The starting design was an antibody Fv set against a bacterial Rieske (2Fe-2S) protein, with the heavy-chain loops making most of the contact.

Target sequence: MVNSQYQREFGTWIIRLQDGRFFAMESRCTHLGCTPSWMESQKKFKCPCHGSGYYITGLNFEGPAPRPMDRFKISIAEDGQLQVDKTIKYPGIPGRESNEVYPQSLLKA

Starting Fv: VH: EVQLLESGGGLVQPGGSLRLSCAASGFLFDIYVMSWVRQAPGKGLEWVSAIEPDDGTTYYADSVKGRFTISRDNSKNTLYLQMNSLRAEDTAVYYCAKQGTYLDYWGQGTLVTVSS VL: DIQMTQSPSSLSASVGDRVTITCRASQSDSNNVNWYQQKPGKAPKLLIYAVSYLRSGVPSRFSGSGSGTDFTLTISSLQPEDFATYYCQQLGSGLRSTFGQGTKVEIK

Structure prediction before any mutation:
Amino acid sequence: MVNSQYQREFGTWIIRLQDGRFFAMESRCTHLGCTPSWMESQKKFKCPCHGSGYYITGLNFEGPAPRPMDRFKISIAEDGQLQVDKTIKYPGIPGRESNEVYPQSLLKA
Amino acid sequence: EVQLLESGGGLVQPGGSLRLSCAASGFLFDIYVMSWVRQAPGKGLEWVSAIEPDDGTTYYADSVKGRFTISRDNSKNTLYLQMNSLRAEDTAVYYCAKQGTYLDYWGQGTLVTVSS
Amino acid sequence: DIQMTQSPSSLSASVGDRVTITCRASQSDSNNVNWYQQKPGKAPKLLIYAVSYLRSGVPSRFSGSGSGTDFTLTISSLQPEDFATYYCQQLGSGLRSTFGQGTKVEIK
């Protein structure tokens, strides 16, 4: 599930994977900084500027993007809500799944 | 760990049909493109087909289009290749592959022999 | 579709040699060129993706370079375990894929 509620104002998607883990991802294409759209029926992010495609994890699989989209730190706040700390960024590593490189970017609620 | 295990290969006569399966584990199968790649004995690699994760958009090499059908069952983490109207030139080891940024994990392959 | 022409088709080299394998794409379409290694009786293994990025665990003696239509895999100092067949691959627009014909590297 991709939650776009914070995309416009905060440049962030909140994503829940089918196994129940959450992460926060910067809504910024790693090619030249356009904002990709989530294509629900196709289960991919697609950048309108030059056609980069990304899986729900942020891993790039098509187009000119050179690396996965970046993630932010996510945690449970004292009030029990999800909290995103945009001062802590996990940059996508070319060819690597960020779930594997940054297990700390994932939250299981 | 990612594991891909192909099955269903064997000997079949020309004009016959065969269905290959690939059992996947160790990753979220339903979010990735999956592919079949084949290799005829003593020859190079030939891409055969790919399928997108959710809406089932499919792609085929010209050499198999109209004869082969790729499919997936995400509830069973299984990829399939239905091969119809088989010809001698379809004889090959068939590999299942997971597509990360590129084909980053491959199965061991299953041999299909098309011979009278 | 993009065609990938790989050369040479085979080569013989000694341990310690620098080995260079080239791939030429029929069109300058993208920088989505990958290199795979295949040993006899085994499935292919990804070495290099997106022209020049080494997959985790691949020795640093392997490198990739190129742009436009011309791409190169280099082994800076050939080791006994590097004798294998190498394939380039171009992933075109969409999910269509094309492999080069392969280069067999044999030890003298």

Numbering runs sequentially along each chain, and residues labelled heavy or light belong to the antibody. Nothing was measured in the lab, so every structure and outcome here is a computed prediction.

Heavy Tyr32, Val33 and Gln99 gathered around target Tyr55, while heavy Leu28 and Ile31 lay against target Leu17 and Ile56. Heavy Glu52 formed a salt bridge with target Lys44. Light Tyr49 and Tyr53 covered target Pro94, and light Leu95 rested on target Phe61.

The first candidate had methionine in place of heavy Tyr32 and leucine in place of heavy Thr101, and its predicted affinity was far lower than the starting design's. Tyr32 had packed against target Tyr55 and hydrogen-bonded to target Glu97, while Thr101 had bonded to the backbone of target Asn60. Neither replacement has a hydroxyl, which may be why no reliable binding pose emerged.

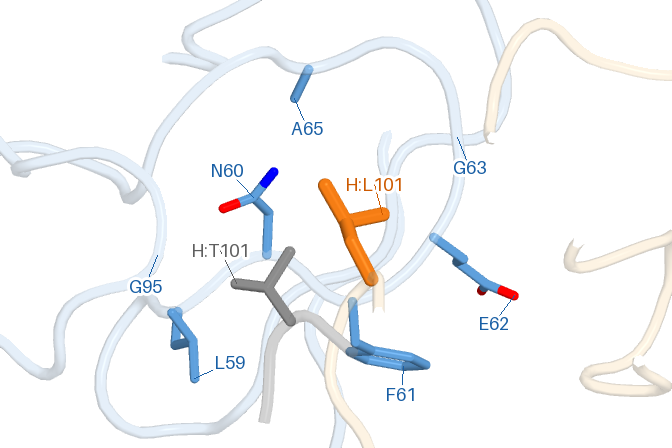
Leucine in place of heavy Thr101 near target Leu59, Asn60 and Phe61, with the old side chain gray, the new one orange and the target's residues blue. The close-ups each come from a single predicted structure, whose polar contacts are dashed; a bond that most other predictions lack is treated as absent in the text.

With isoleucine in place of light Ser97, the binder was predicted to show a large loss in affinity relative to the incumbent, still the starting design. This CDR-L3 serine had no steady hold on the target, yet the candidate could not be placed with confidence. The contacts don't explain that.

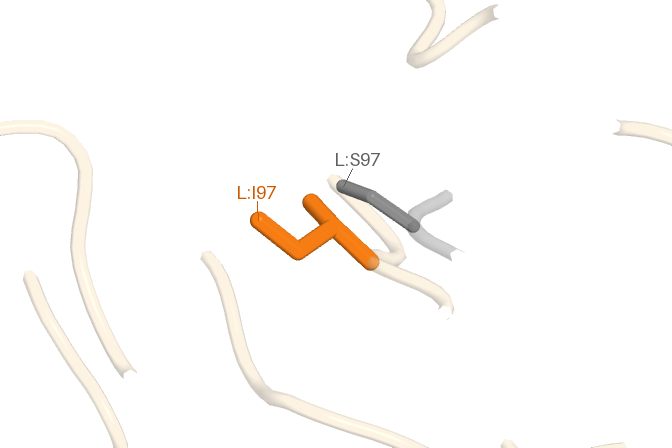
Isoleucine in place of light Ser97, with no target residue close enough to draw.

For arginine in place of light Asn32 plus lysine in place of light Tyr53, the computed call was much weaker binding. Asn32 had only grazed target Gly63, whereas Tyr53 had packed on target Pro94. Aromatic rings sit well against proline, so losing the ring is a plausible cause, but the pose was uncertain and either mutation could be responsible.

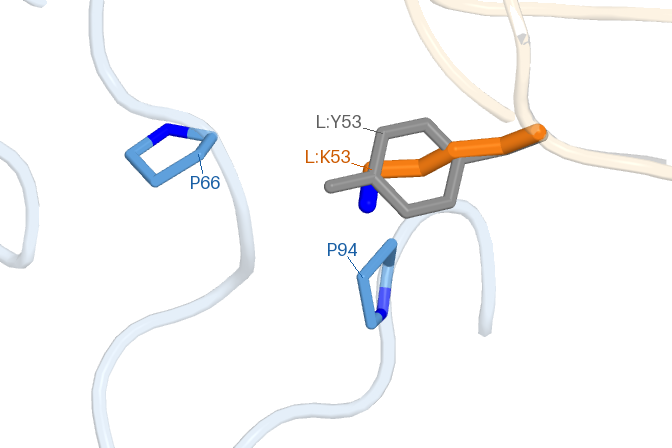
Lysine in place of light Tyr53, laid onto the earlier pose beside target Pro66 and Pro94.

The model suggested that aspartate in place of light Ser52 and leucine in place of light Gly92 left affinity far higher than before, and this became the incumbent. Neither position, in CDR-L2 and CDR-L3 respectively, touched the target steadily before or after. Elsewhere, heavy Gly100 gained a backbone hydrogen bond to target Tyr55, and heavy Asp54 came off target Lys43. Any benefit was presumably indirect, perhaps through loop shape.

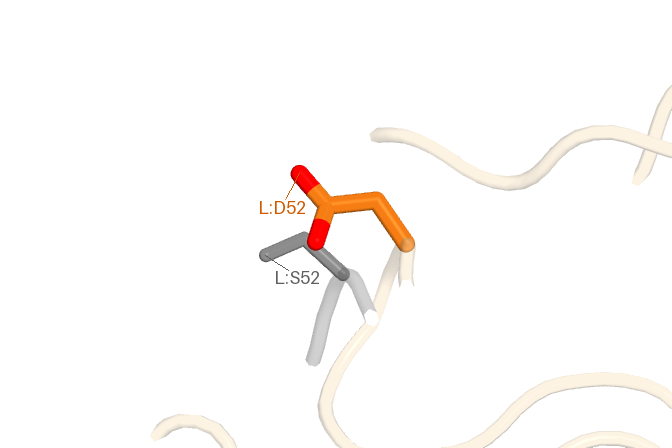
Aspartate in place of light Ser52, with no target residue within drawing range.

With arginine in place of heavy Thr101, predicted affinity was far lower. The threonine had bonded to the backbone of target Asn60 from CDR-H3, and the candidate had no dependable pose. Both leucine and arginine are larger than threonine, so this spot may need a compact polar side chain, though only arginine was tested alone.

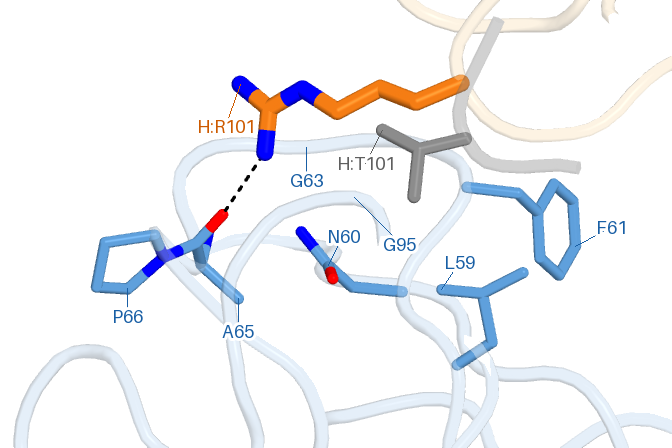
Arginine in place of heavy Thr101 near target Leu59, Asn60 and Phe61.

Given arginine in place of heavy Gln99, the binder was expected to gain affinity over the incumbent, and the mutation was kept. This CDR-H3 position retained its backbone hydrogen bond to target Tyr55 and added a bond to the backbone of target Phe61. Arginine's long reach and hydrogen-bond donors probably suited an exposed carbonyl there.

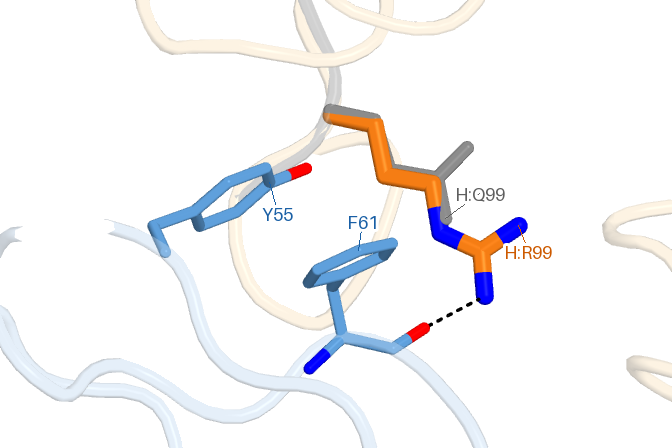
Arginine in place of heavy Gln99 with target Tyr55 and Phe61.

For methionine in place of heavy Tyr32 with glutamate in place of heavy Asp54, binding was computed to be greatly weakened. Methionine still packed on target Tyr55 but lost both the packing and the hydrogen bond with target Glu97. Heavy position 54 shifted from target Gln42 to Lys43, and heavy Gly100 lost its bond to target Tyr55. The missing tyrosine hydroxyl is a reasonable suspect, though that mutation was never isolated.

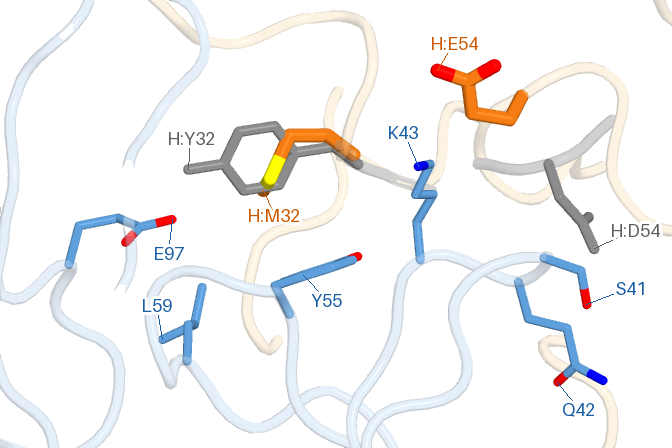
Methionine in place of heavy Tyr32 and glutamate in place of heavy Asp54, with target Gln42, Lys43, Tyr55 and Glu97.

According to the model, alanine in place of heavy Val33 and isoleucine in place of heavy Gly56 raised affinity, making this the incumbent. Alanine gave up valine's contact with target Phe61 but kept the packing and backbone bond to target Tyr55. Heavy position 56 had no steady contact either way. Heavy Gly100 lost its bond to target Tyr55, but heavy Ile31 and Pro53 now packed on that tyrosine, and Ile31 also reached target Thr57. The smaller alanine may have let the loops close in, although the credit belongs to the pair.

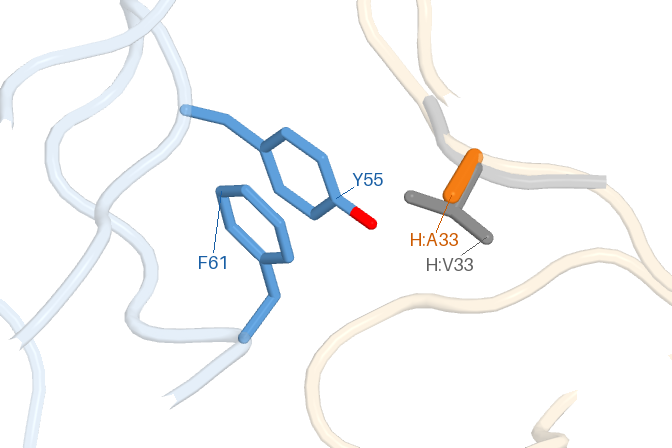
Alanine in place of heavy Val33 beside target Tyr55 and Phe61.

With valine in place of heavy Gly100 and isoleucine in place of light Asp29, predicted affinity dropped sharply. Glycine had just brushed target Tyr55 and Leu59 through Phe61, and valine packed on Leu59. Neighbouring heavy Thr101, however, traded its hydrogen bond to target Asn60 for simple packing, suggesting that the added bulk displaced the loop. Light position 29 made no steady contact in either form.

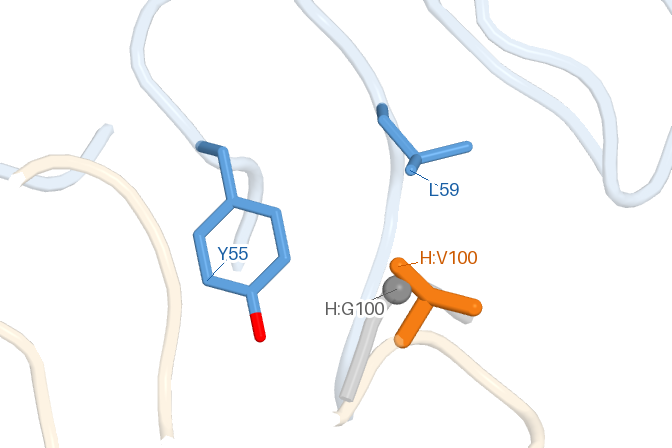
Valine in place of heavy Gly100 near target Tyr55 and Leu59.

Carrying alanine in place of heavy Gly100 and valine in place of heavy Tyr102, the binder was predicted to lose much affinity against the incumbent. Both original residues had only skimmed the target, Tyr102 at target Gly95, and no trustworthy pose remained. CDR-H3 may need glycine's small size or flexibility, but both substitutions of it came with a second mutation.

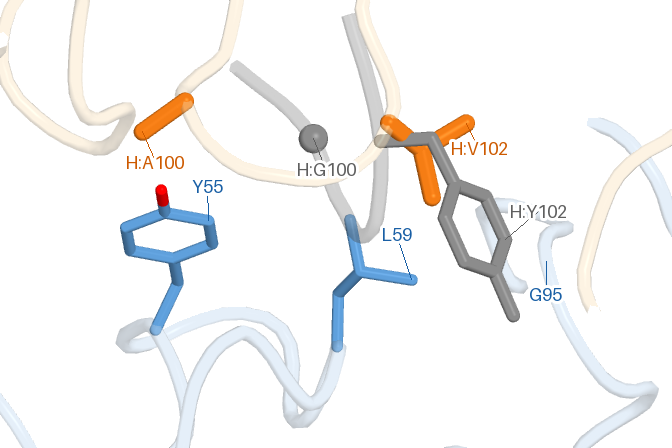
Alanine in place of heavy Gly100 and valine in place of heavy Tyr102, overlaid on the earlier pose near target Tyr55, Leu59 and Gly95.

For glutamate in place of heavy Asp30 and tryptophan in place of heavy Arg99, the prediction was far weaker binding. Glutamate swapped a hydrogen bond to target Gln18 for packing and added a salt bridge to target Lys43. Tryptophan kept the backbone bond to target Tyr55 but lost the bond to target Phe61. That fits the earlier gain from arginine, and the new salt bridge apparently did not compensate.

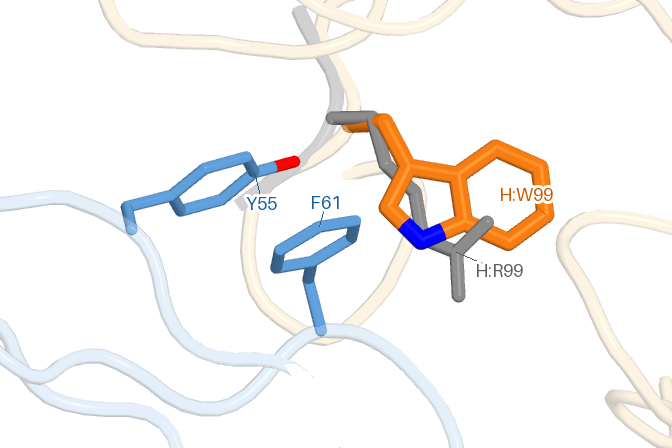
Tryptophan in place of heavy Arg99 with target Tyr55 and Phe61.

The model put affinity about where it was with tyrosine in place of heavy Ile31, so the incumbent stayed. Isoleucine had packed on target Tyr55, Ile56 and Thr57. Tyrosine kept Ile56, turned toward target Leu17 and Gln18, and hydrogen-bonded to the Gln18 backbone, which looks like an even trade.

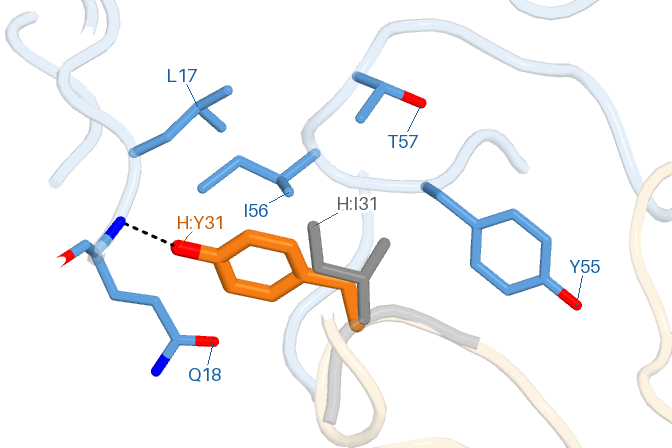
Tyrosine in place of heavy Ile31 among target Leu17, Gln18, Tyr55, Ile56 and Thr57.

With glutamate in place of heavy Ile31 and valine in place of heavy Ala33, predicted affinity was much lower. Glutamate held only target Ile56, a hydrophobic partner ill suited to a charge. Valine regained target Phe61 and heavy Gly100 bonded to target Tyr55 again, but heavy Pro53 came off that tyrosine. Looser packing around it may have outweighed the recovered contacts.

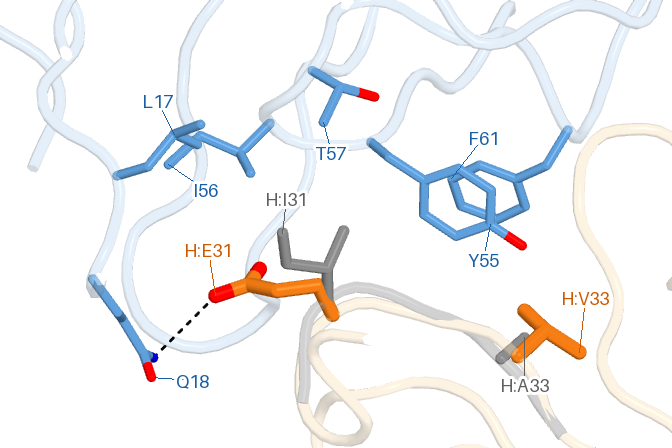
Glutamate in place of heavy Ile31 and valine in place of heavy Ala33, with target Tyr55, Ile56, Thr57 and Phe61.

With leucine in place of heavy Pro53 and asparagine in place of heavy Asp54, the binder was expected to fall far below the incumbent in affinity. Leucine kept proline's contacts with target Lys43 and Tyr55, but asparagine only grazed target Ser41 and Gln42, where aspartate had packed on Gln42. Heavy Ile31 also lost target Tyr55 and Thr57. CDR-H2 may have needed proline's rigidity, or the negative charge near the target's lysines.

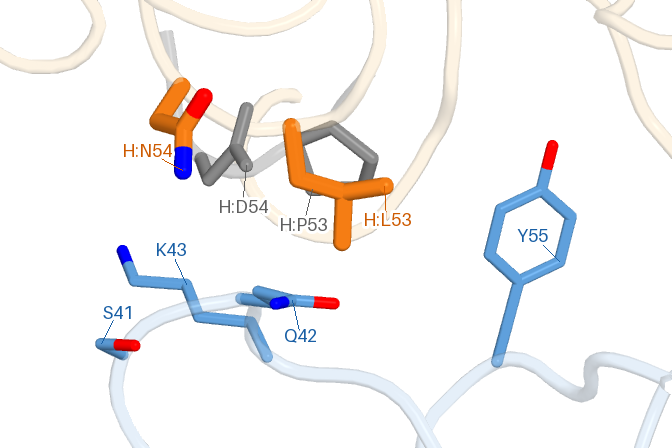
Leucine in place of heavy Pro53 and asparagine in place of heavy Asp54, with target Ser41, Gln42, Lys43 and Tyr55.

For valine in place of heavy Ile31, computed binding was essentially unchanged, and the incumbent stood. The shorter side chain lost target Thr57 but still packed on target Tyr55 and Ile56, so the Thr57 contact seemed dispensable.

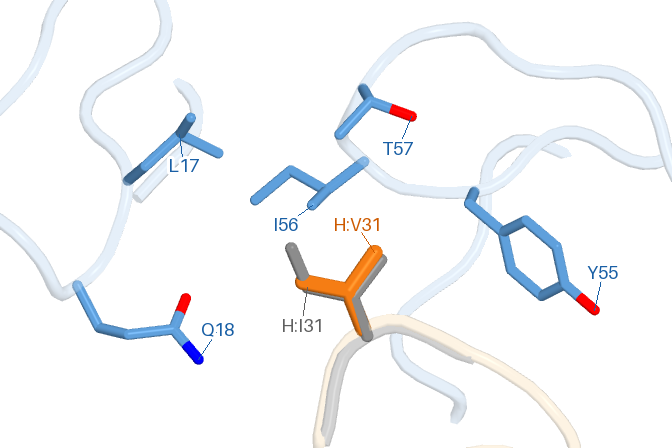
Valine in place of heavy Ile31 near target Tyr55, Ile56 and Thr57.

The best design overall carried light Asp52 and Leu92 with heavy Ala33, Ile56 and Arg99. Its interface was modelled confidently, and it was predicted to bind far better than the start.

Final Fv: VH: EVQLLESGGGLVQPGGSLRLSCAASGFLFDIYAMSWVRQAPGKGLEWVSAIEPDDITTYYADSVKGRFTISRDNSKNTLYLQMNSLRAEDTAVYYCAKRGTYLDYWGQGTLVTVSS VL: DIQMTQSPSSLSASVGDRVTITCRASQSDSNNVNWYQQKPGKAPKLLIYAVDYLRSGVPSRFSGSGSGTDFTLTISSLQPEDFATYYCQQLLSGLRSTFGQGTKVEIK

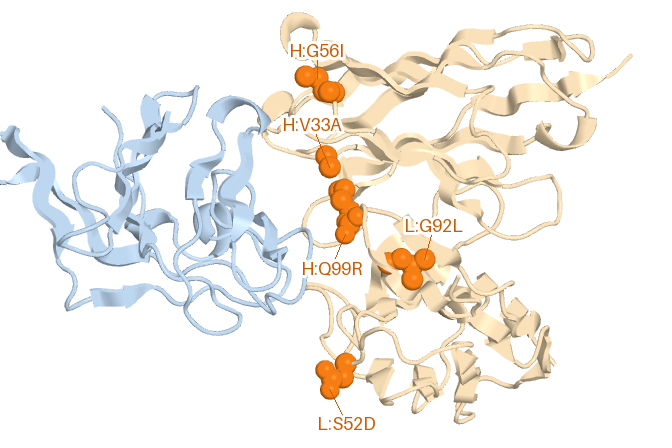
The final complex, with the target pale blue, the binder pale orange and the side chains that differ from the start shown as orange spheres.

For this target, the predictions favor close packing around its Tyr55, using tyrosine at heavy 32, which also bonds to target Glu97, a small residue at heavy 33 and proline at heavy 53. Heavy 31 accepted isoleucine, valine or tyrosine against target Ile56. In CDR-H3, they favor Arg99 and Thr101 bonding to the backbone of target Phe61 and Asn60, with glycine between them.

At the edges, the favored design retained heavy Glu52 against target Lys44, light tyrosines over target Pro94 and light Leu95 on target Phe61. Light Asp52 and Leu92 are worth keeping together despite their lack of direct contact. The predictions argue against bulk at heavy 101 and isoleucine at light 97. Less firmly, because the evidence came from paired mutations, they also disfavor a side chain at heavy 100, a negative charge at heavy 31 and replacing the interface tyrosines.